# Design review: a minibinder against a Cellulomonadaceae DUF6301 family protein

Target, the DUF6301 family protein: MTETAHATSDDLRSILTAFSEAGWPVPRAEVVAIAERLGWTVRSDTERGIMFMTGLPYRRARADCLLLEDHLGQLTIGLTDRVDGDDAASREPLRAIERDLVAAAAEVLGEPSGSSAGRPRTYWDLDAGARIAVENTGDRVILAVLGKQVADVERAEARLGVDPDRVVGTDPEPA

Starting binder: MTEKERKKVIKQLKKVFNKFRKLRKKFRKAFNSDDEEYILKVYIKNNPYLEKILKKHAELMEKL

The 64-residue binder formed two helices joined by a short turn. The turn end lay across the target's sheet, around Met51, Asp64, Leu66 and Thr76, within a rim rich in arginine. Farther along, both binder helices met the target helix spanning Gln149 to Leu160, which led into the target's C-terminal tail.

All structures and binding effects described here were inferred by computation, not observed in experiments. Each design was built on and compared with the reference, the best design up to that point, which at first was the starting binder.

## The sheet and its charged rim

Leucine in place of Glu36, with phenylalanine in place of Leu40, was predicted to be a wash. Binder position 36 lost its salt bridge to target Arg43 but lay against that residue and Met51, while the new ring kept the contact with target Ser44. The salt bridge appeared dispensable, and the reference stood.

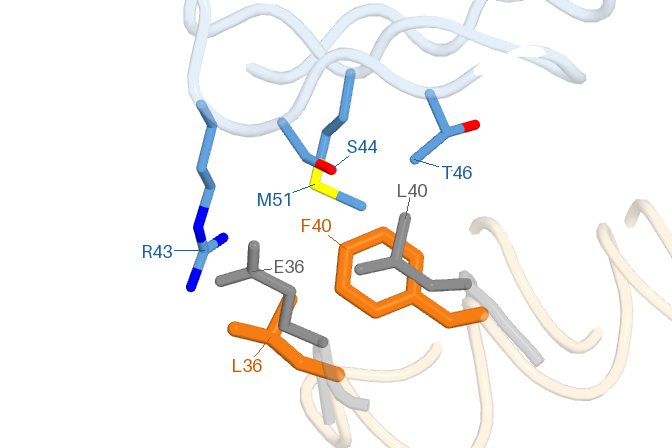
Leucine in place of Glu36 and phenylalanine in place of Leu40, with old side chains gray, new ones orange, and target Arg43, Ser44, Thr46 and Met51 blue. Only one of the repeated predictions is pictured each time, with dashes for its possible hydrogen bonds; the text follows the consensus of the predictions, so the two can differ.

Following the introduction of aspartate in place of Arg28 and arginine in place of Pro48, predicted binding was essentially unaltered. Binder Arg28 had paired with target Glu135 while sitting near target Arg119. Aspartate reversed the arrangement, plausibly exchanging one mix of attraction and repulsion for another. The binder's new arginine rested against the target's own Arg48 despite their like charges. Neither mutation was kept.

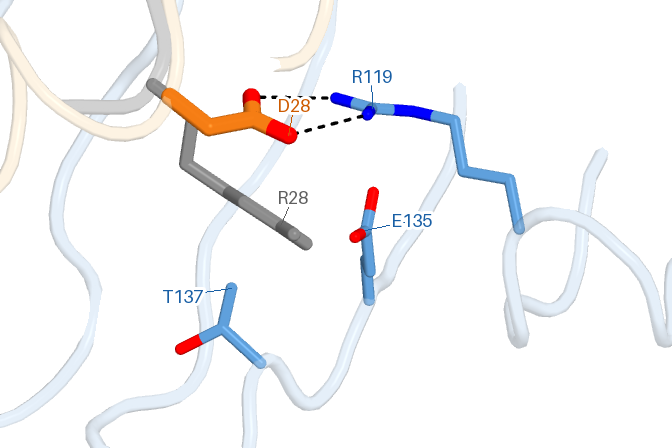
Aspartate in place of Arg28, beside target Arg119, Glu135 and Thr137.

## The central face and its borders

Leucine in place of Phe17 and methionine in place of Phe31 made modelled binding weaker and were dropped. Binder Phe31 had nestled among target Arg62, Asp64, Thr76, Ile77, Gly78 and Arg140. Methionine reached only Thr76, and the backbone hydrogen bonds from binder positions 30 and 31 to target Arg62 disappeared. Binder Leu17 lost target Val153 and Leu160. A flexible chain may have replaced the broad ring poorly on the sheet, though neither mutation was tested alone.

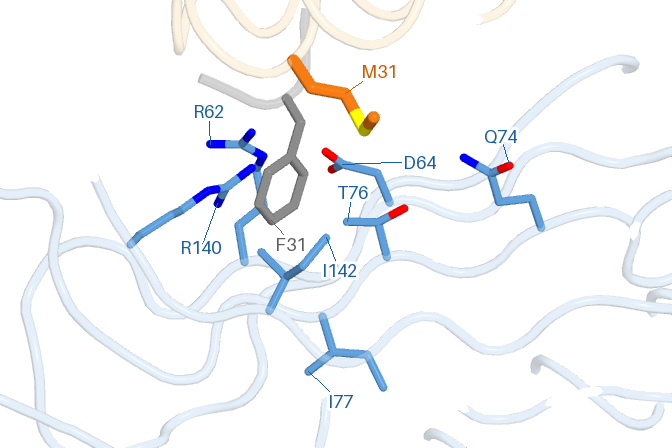
Methionine in place of Phe31, among target Arg62, Asp64, Thr76, Ile77 and Arg140.

The computed verdict on tryptophan in place of Phe27 and asparagine in place of Leu54 was a large loss of affinity. Tryptophan kept target Leu66 and added Gln74, whereas asparagine held only target Gln149, giving up Leu68 and Val150. A polar amide probably suited that greasy patch badly, although the bulkier ring could also have contributed. The reference was retained.

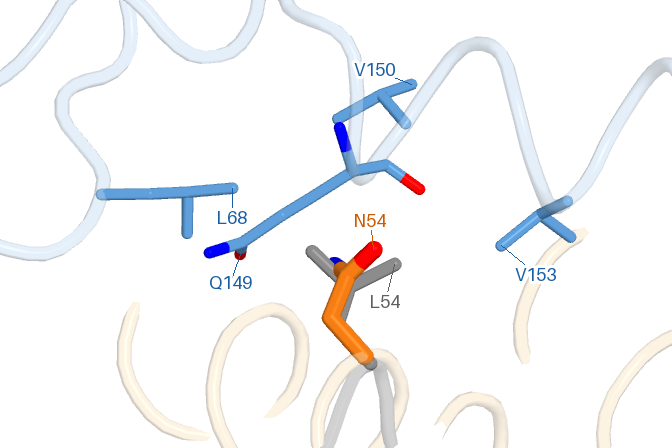
Asparagine in place of Leu54, near target Leu68, Gln149, Val150 and Val153.

With glutamine in place of Asn32 and glutamate in place of Leu54, the complex was expected to be less stable, and the design was set aside. Glutamine kept the backbone hydrogen bond to target Arg82 and added bonds to Arg60 and Thr137. Glutamate, like asparagine before it, lost target Leu68 and Val150, strengthening the inference that binder position 54 needed a nonpolar side chain.

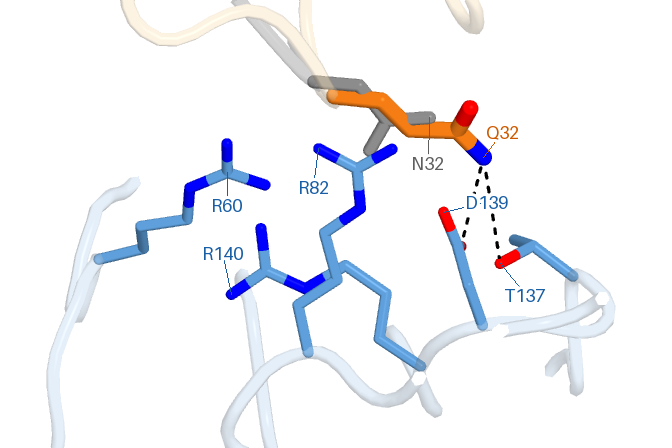
Glutamine in place of Asn32, with target Arg60, Arg82, Thr137, Asp139 and Arg140.

Glutamine in place of Arg28, with tyrosine in place of Asp34, was likely neutral for predicted binding. Glutamine touched target Thr137, shedding both the attraction to Glu135 and the repulsion from Arg119. Tyrosine stayed against target Arg60 without the former salt bridge. Neither charge pair seemed essential, and neither mutation was carried forward.

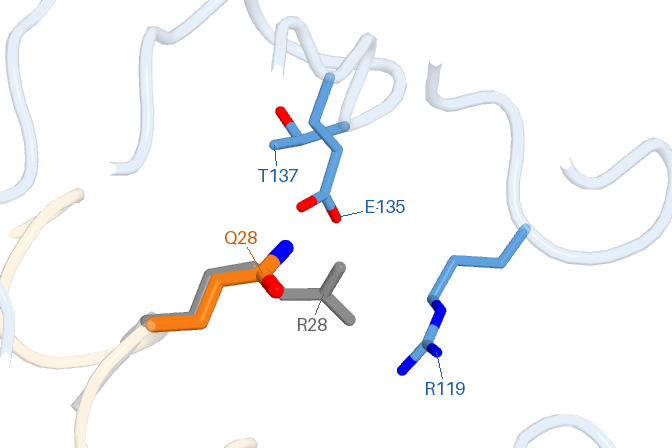
Glutamine in place of Arg28, beside target Arg119, Glu135 and Thr137.

After lysine was put in place of Arg21 and arginine in place of Glu51, computed binding was about the same. Lysine only grazed target Pro164, on which arginine had rested. Binder position 51 traded a salt bridge with target Arg48 for one with target Glu69, so either charge could find a partner there. The reference did not change.

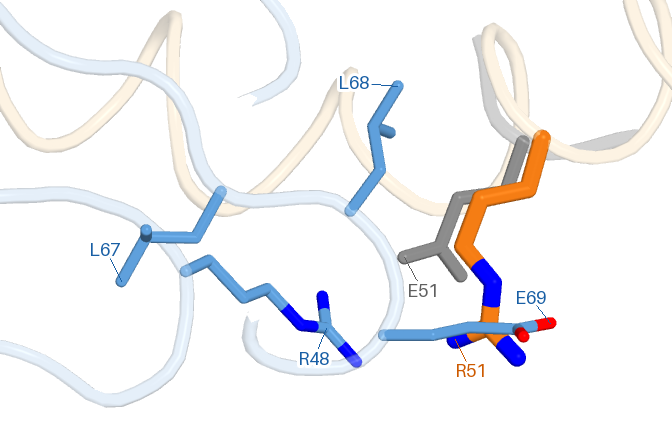
Arginine in place of Glu51, near target Arg48, Leu67, Leu68 and Glu69.

## The target's tail and the sheet edge

Tyrosine in place of Lys14 and leucine in place of Glu51 made predicted binding stronger, and this design became the reference. Binder Lys14 had scarcely reached target Val162. Tyrosine lay against Val162, Asp171, Pro172 and Pro174 and hydrogen-bonded to the Pro172 backbone. Binder Lys7 and Ile10 also gained target Pro174, and binder Arg6 bonded to the backbone of target Ala175.

Binder Leu51 touched target Glu69 but gave up the salt bridge to target Arg48. Aromatic rings pair well with prolines, so the engaged tail was the likelier source of the gain, although the two mutations were never separated.

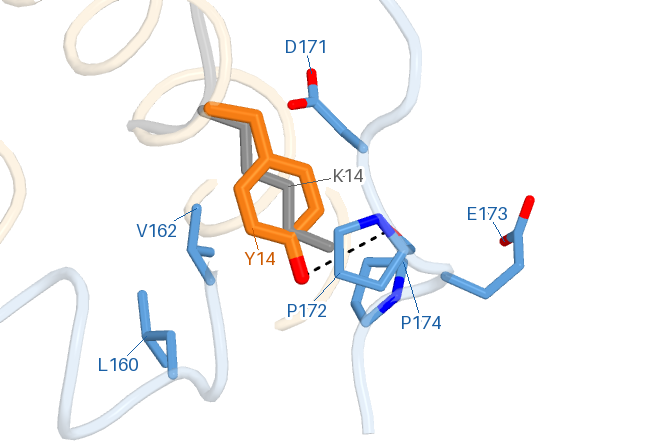
Tyrosine in place of Lys14, with target Val162, Asp171, Pro172 and Pro174.

Arginine in place of Leu13 and methionine in place of Glu36 were assessed as sharply reducing predicted affinity and were discarded. Binder position 13 only brushed target Leu160 before and after. Methionine lost the polar bonds to target Arg43 and Ser44, though leucine had been tolerated there earlier. Binder Arg6, Lys7 and Lys11 lost their hold on the target's tail. The new charge at position 13 may have unsettled that region, but the contacts did not explain so large a drop.

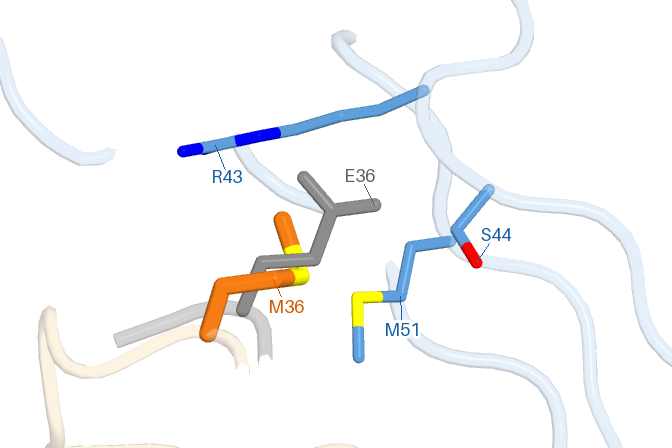
Methionine in place of Glu36, beside target Arg43, Ser44 and Met51.

Once the binder acquired valine in place of Asn18 and glutamate in place of Lys22, the modelled complex was about as stable as before. Valine exchanged hydrogen bonds to target Arg166 and Asp171 for nonpolar contact with Val168, perhaps an even trade. Binder position 22 went from skimming target Val168 to having no lasting contact. Neither mutation was adopted.

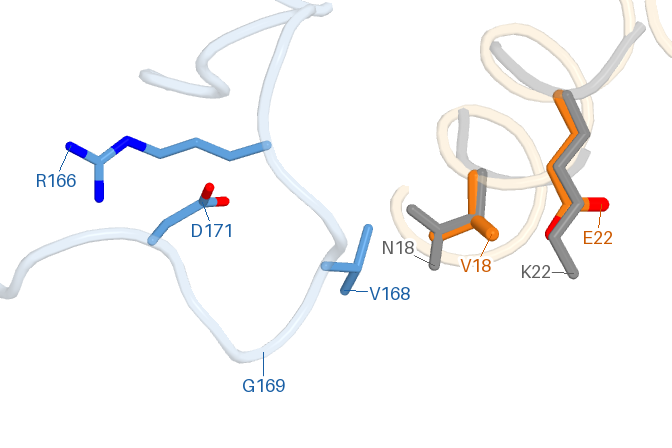
Valine in place of Asn18 and glutamate in place of Lys22, with target Arg166, Val168, Gly169 and Asp171.

Valine in place of Ile10, with histidine in place of Lys22, was a wash in the predictions, leaving the reference as it was. The shorter valine still reached target Pro174, and histidine was as marginal to target Val168 as lysine had been. Binder Tyr14 lost its hydrogen bond to target Pro172 at no evident cost, suggesting that this bond was not critical.

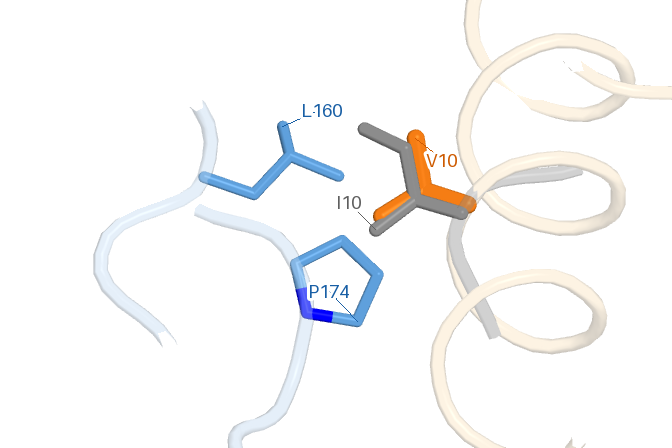
Valine in place of Ile10, near target Leu160 and Pro174.

## The target helix and the binder's turn

Following the introduction of glutamine in place of Phe17 and valine in place of Ile44, predicted binding was little changed. Glutamine kept target Glu157 but lost Val153, Ala156, Leu160 and Val162. Valine added target Thr46 and preserved the backbone bond to target Arg48. The contacts did not explain why losing so much packing was tolerated. The design was not kept.

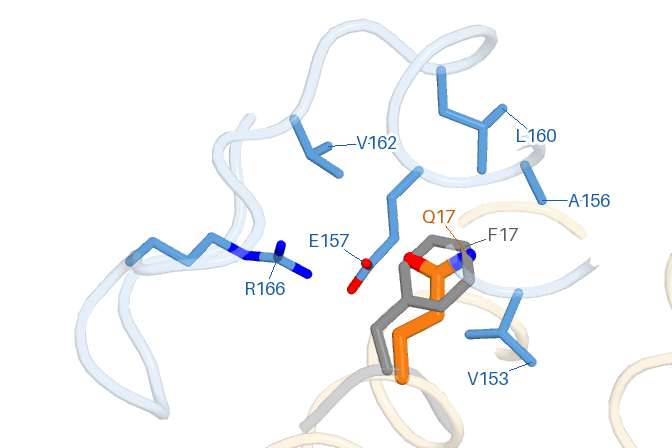
Glutamine in place of Phe17, facing target Val153, Ala156, Glu157, Leu160 and Val162.

Glutamine in place of Arg24 and asparagine in place of His57 made computed binding stronger, and both joined the reference. Glutamine kept the hydrogen bond to target Gln74 and removed a positive charge from beside target Arg121. The salt bridge to target Glu154 passed to binder Arg21, which also paired with target Glu157 and left the like-charged Arg166.

Binder Asn57 held target Val153 but lost Asp152 and Ala156, while binder Met61 gained target Arg159. Better placement of charge was a plausible explanation, but neither mutation could be credited alone.

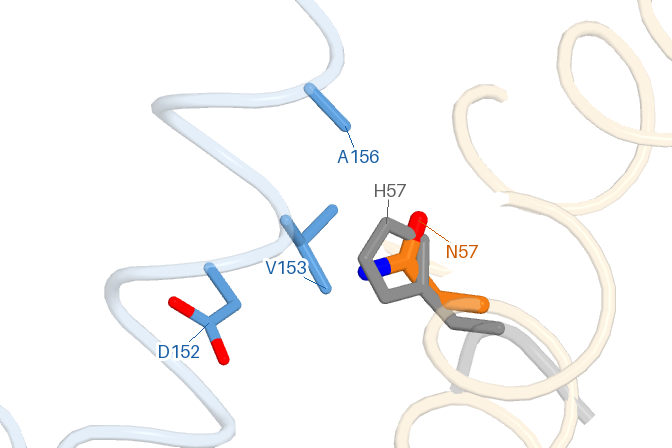
Asparagine in place of His57, beside target Asp152, Val153 and Ala156.

The prediction for glutamate in place of Pro48 and valine in place of Leu54 was affinity-neutral, so the reference stood. Glutamate lost the proline's contact with target Arg48. Valine retained target Gln149 and Val150 and added Val153. Set against the asparagine and glutamate designs, this suggested that nonpolar character mattered more than exact shape at binder position 54.

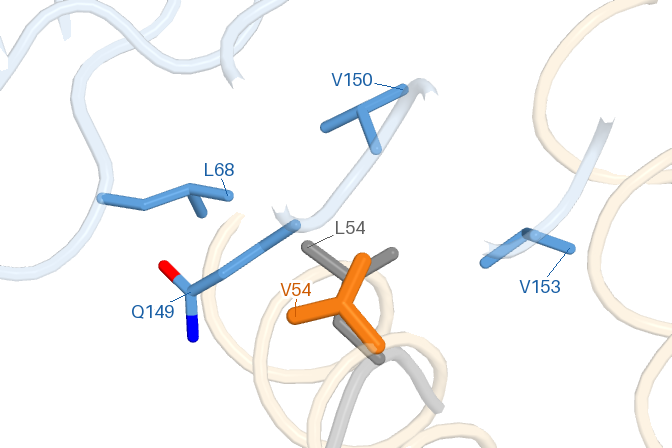
Valine in place of Leu54, near target Leu68, Gln149, Val150 and Val153.

With glutamate in place of Asp34 and phenylalanine in place of Leu64, the complex was expected to be about as stable as before. The longer acid preserved the salt bridge to target Arg60. Phenylalanine made fuller contact with target Arg159 and Leu160, but the binder's last residue may have been too mobile to profit. Neither mutation was retained.

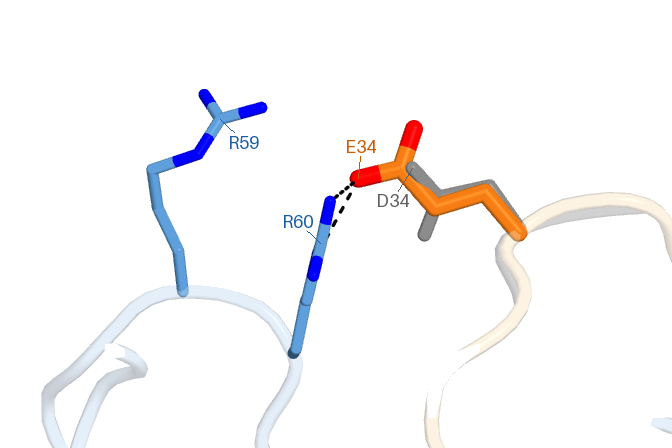
Glutamate in place of Asp34, beside target Arg59 and Arg60.

Asparagine in place of Phe20, with isoleucine in place of Asn32, was predicted to be neither an improvement nor a setback. Binder position 20 kept target Val153 but lost Val150. Isoleucine lay against target Thr137 and Asp139 and kept the bond to Arg82, which came from the binder's backbone and had also survived with glutamine. Gains and losses may have cancelled, and the reference remained.

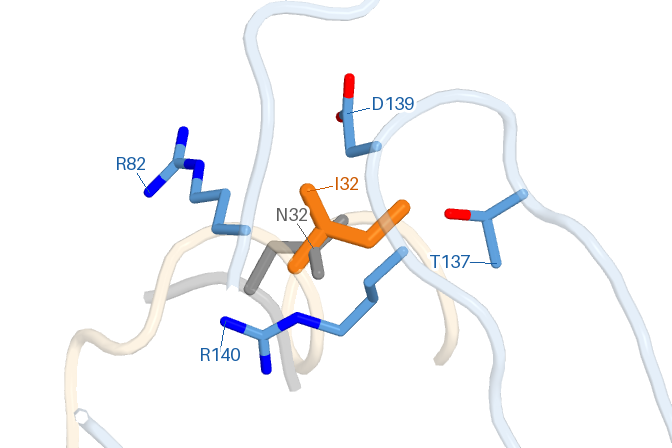
Isoleucine in place of Asn32, with target Arg82, Thr137, Asp139 and Arg140.

After methionine was put in place of Phe17 and isoleucine in place of Met61, modelled binding was effectively unaltered, and the design was not adopted. Binder Met17 lost target Val153 and Leu160 but gained a backbone bond to Arg166. Isoleucine kept target Ala156, leaving Arg159 to binder Leu64. This further tolerance at position 17 pointed to Phe31 as the more sensitive of the phenylalanines replaced together earlier.

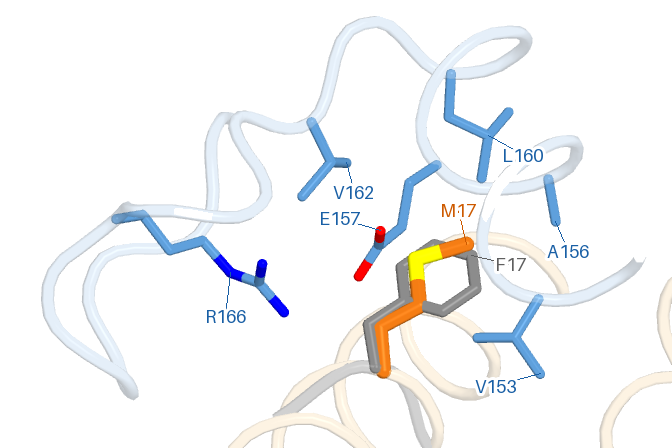
Methionine in place of Phe17, facing target Val153, Ala156, Glu157, Leu160, Val162 and Arg166.

## The flanking loops

Valine in place of Lys7 and leucine in place of Ile44 made no appreciable difference to predicted binding. Valine touched target Pro174 as lysine had. Leucine kept the backbone bond to target Arg48 and added packing against it and Thr46, possibly too exposed to contribute much. The reference was unchanged.

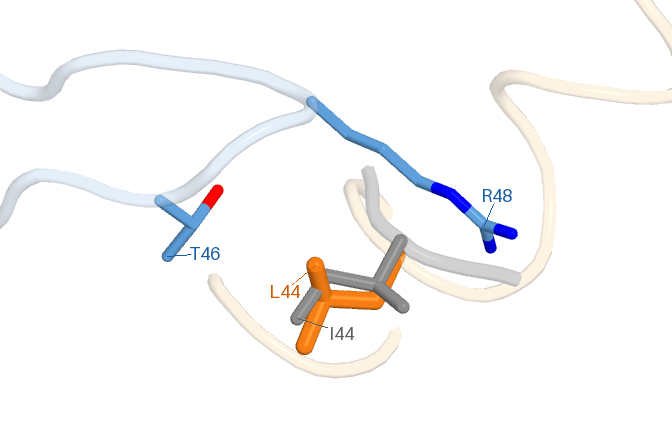
Leucine in place of Ile44, beside target Thr46 and Arg48.

Aspartate in place of Asn18 and glutamine in place of Lys55 were computed to be affinity-neutral and were not kept. Aspartate gained a salt bridge to target Arg166 and a bond to the Gly169 backbone, but sat near the like-charged target Asp171. Glutamine gave up the salt bridge to target Glu69. These electrostatic changes plausibly balanced.

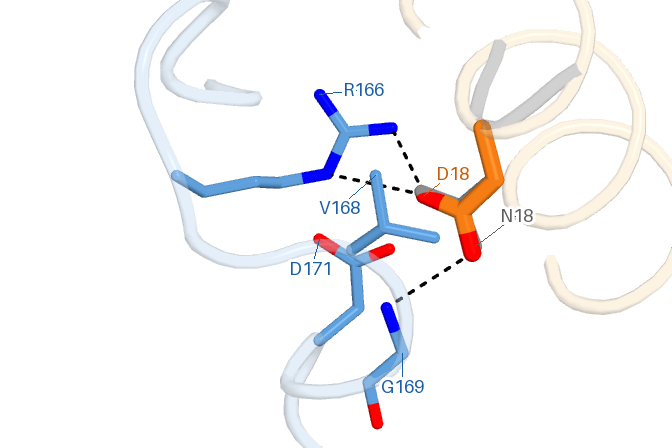
Aspartate in place of Asn18, among target Arg166, Val168, Gly169 and Asp171.

## The whole interface

The best design carried tyrosine in place of Lys14, glutamine in place of Arg24, leucine in place of Glu51 and asparagine in place of His57. It was predicted to bind better than the starting binder, and its interface was modelled with confidence.

Final binder: MTEKERKKVIKQLYKVFNKFRKLQKKFRKAFNSDDEEYILKVYIKNNPYLLKILKKNAELMEKL

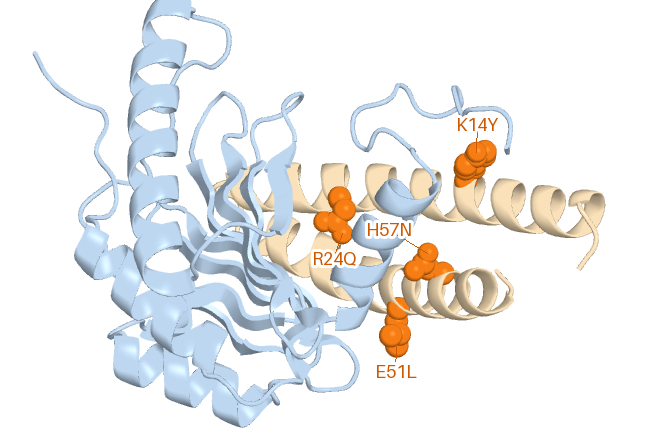
The final complex, with the target pale blue, the binder pale orange, and side chains that differ from the start as orange spheres.

The predictions favored a binder that spanned the target's sheet, helix and tail, although paired mutations left each position's role an inference. The apparent anchors were binder Phe31, a broad ring on the sheet around target Thr76; an aliphatic residue at binder position 54, against target Val150; and binder Tyr14, an aromatic beside the tail's prolines. The predictions also favored neutral amides together at binder positions 24 and 57, with binder Arg21 serving target Glu154 and Glu157.

Binder positions 17, 18, 22, 28, 34, 44 and 48 accepted varied side chains, and rearranging salt bridges at the rim generally did little for predicted binding. The changes to avoid, as far as the predictions showed, were a polar or charged residue at binder position 54, loss of the ring at 31 and probably arginine at 13. Tryptophan at 27 and methionine at 36 remained suspect, each having appeared only in a design predicted to bind far more weakly.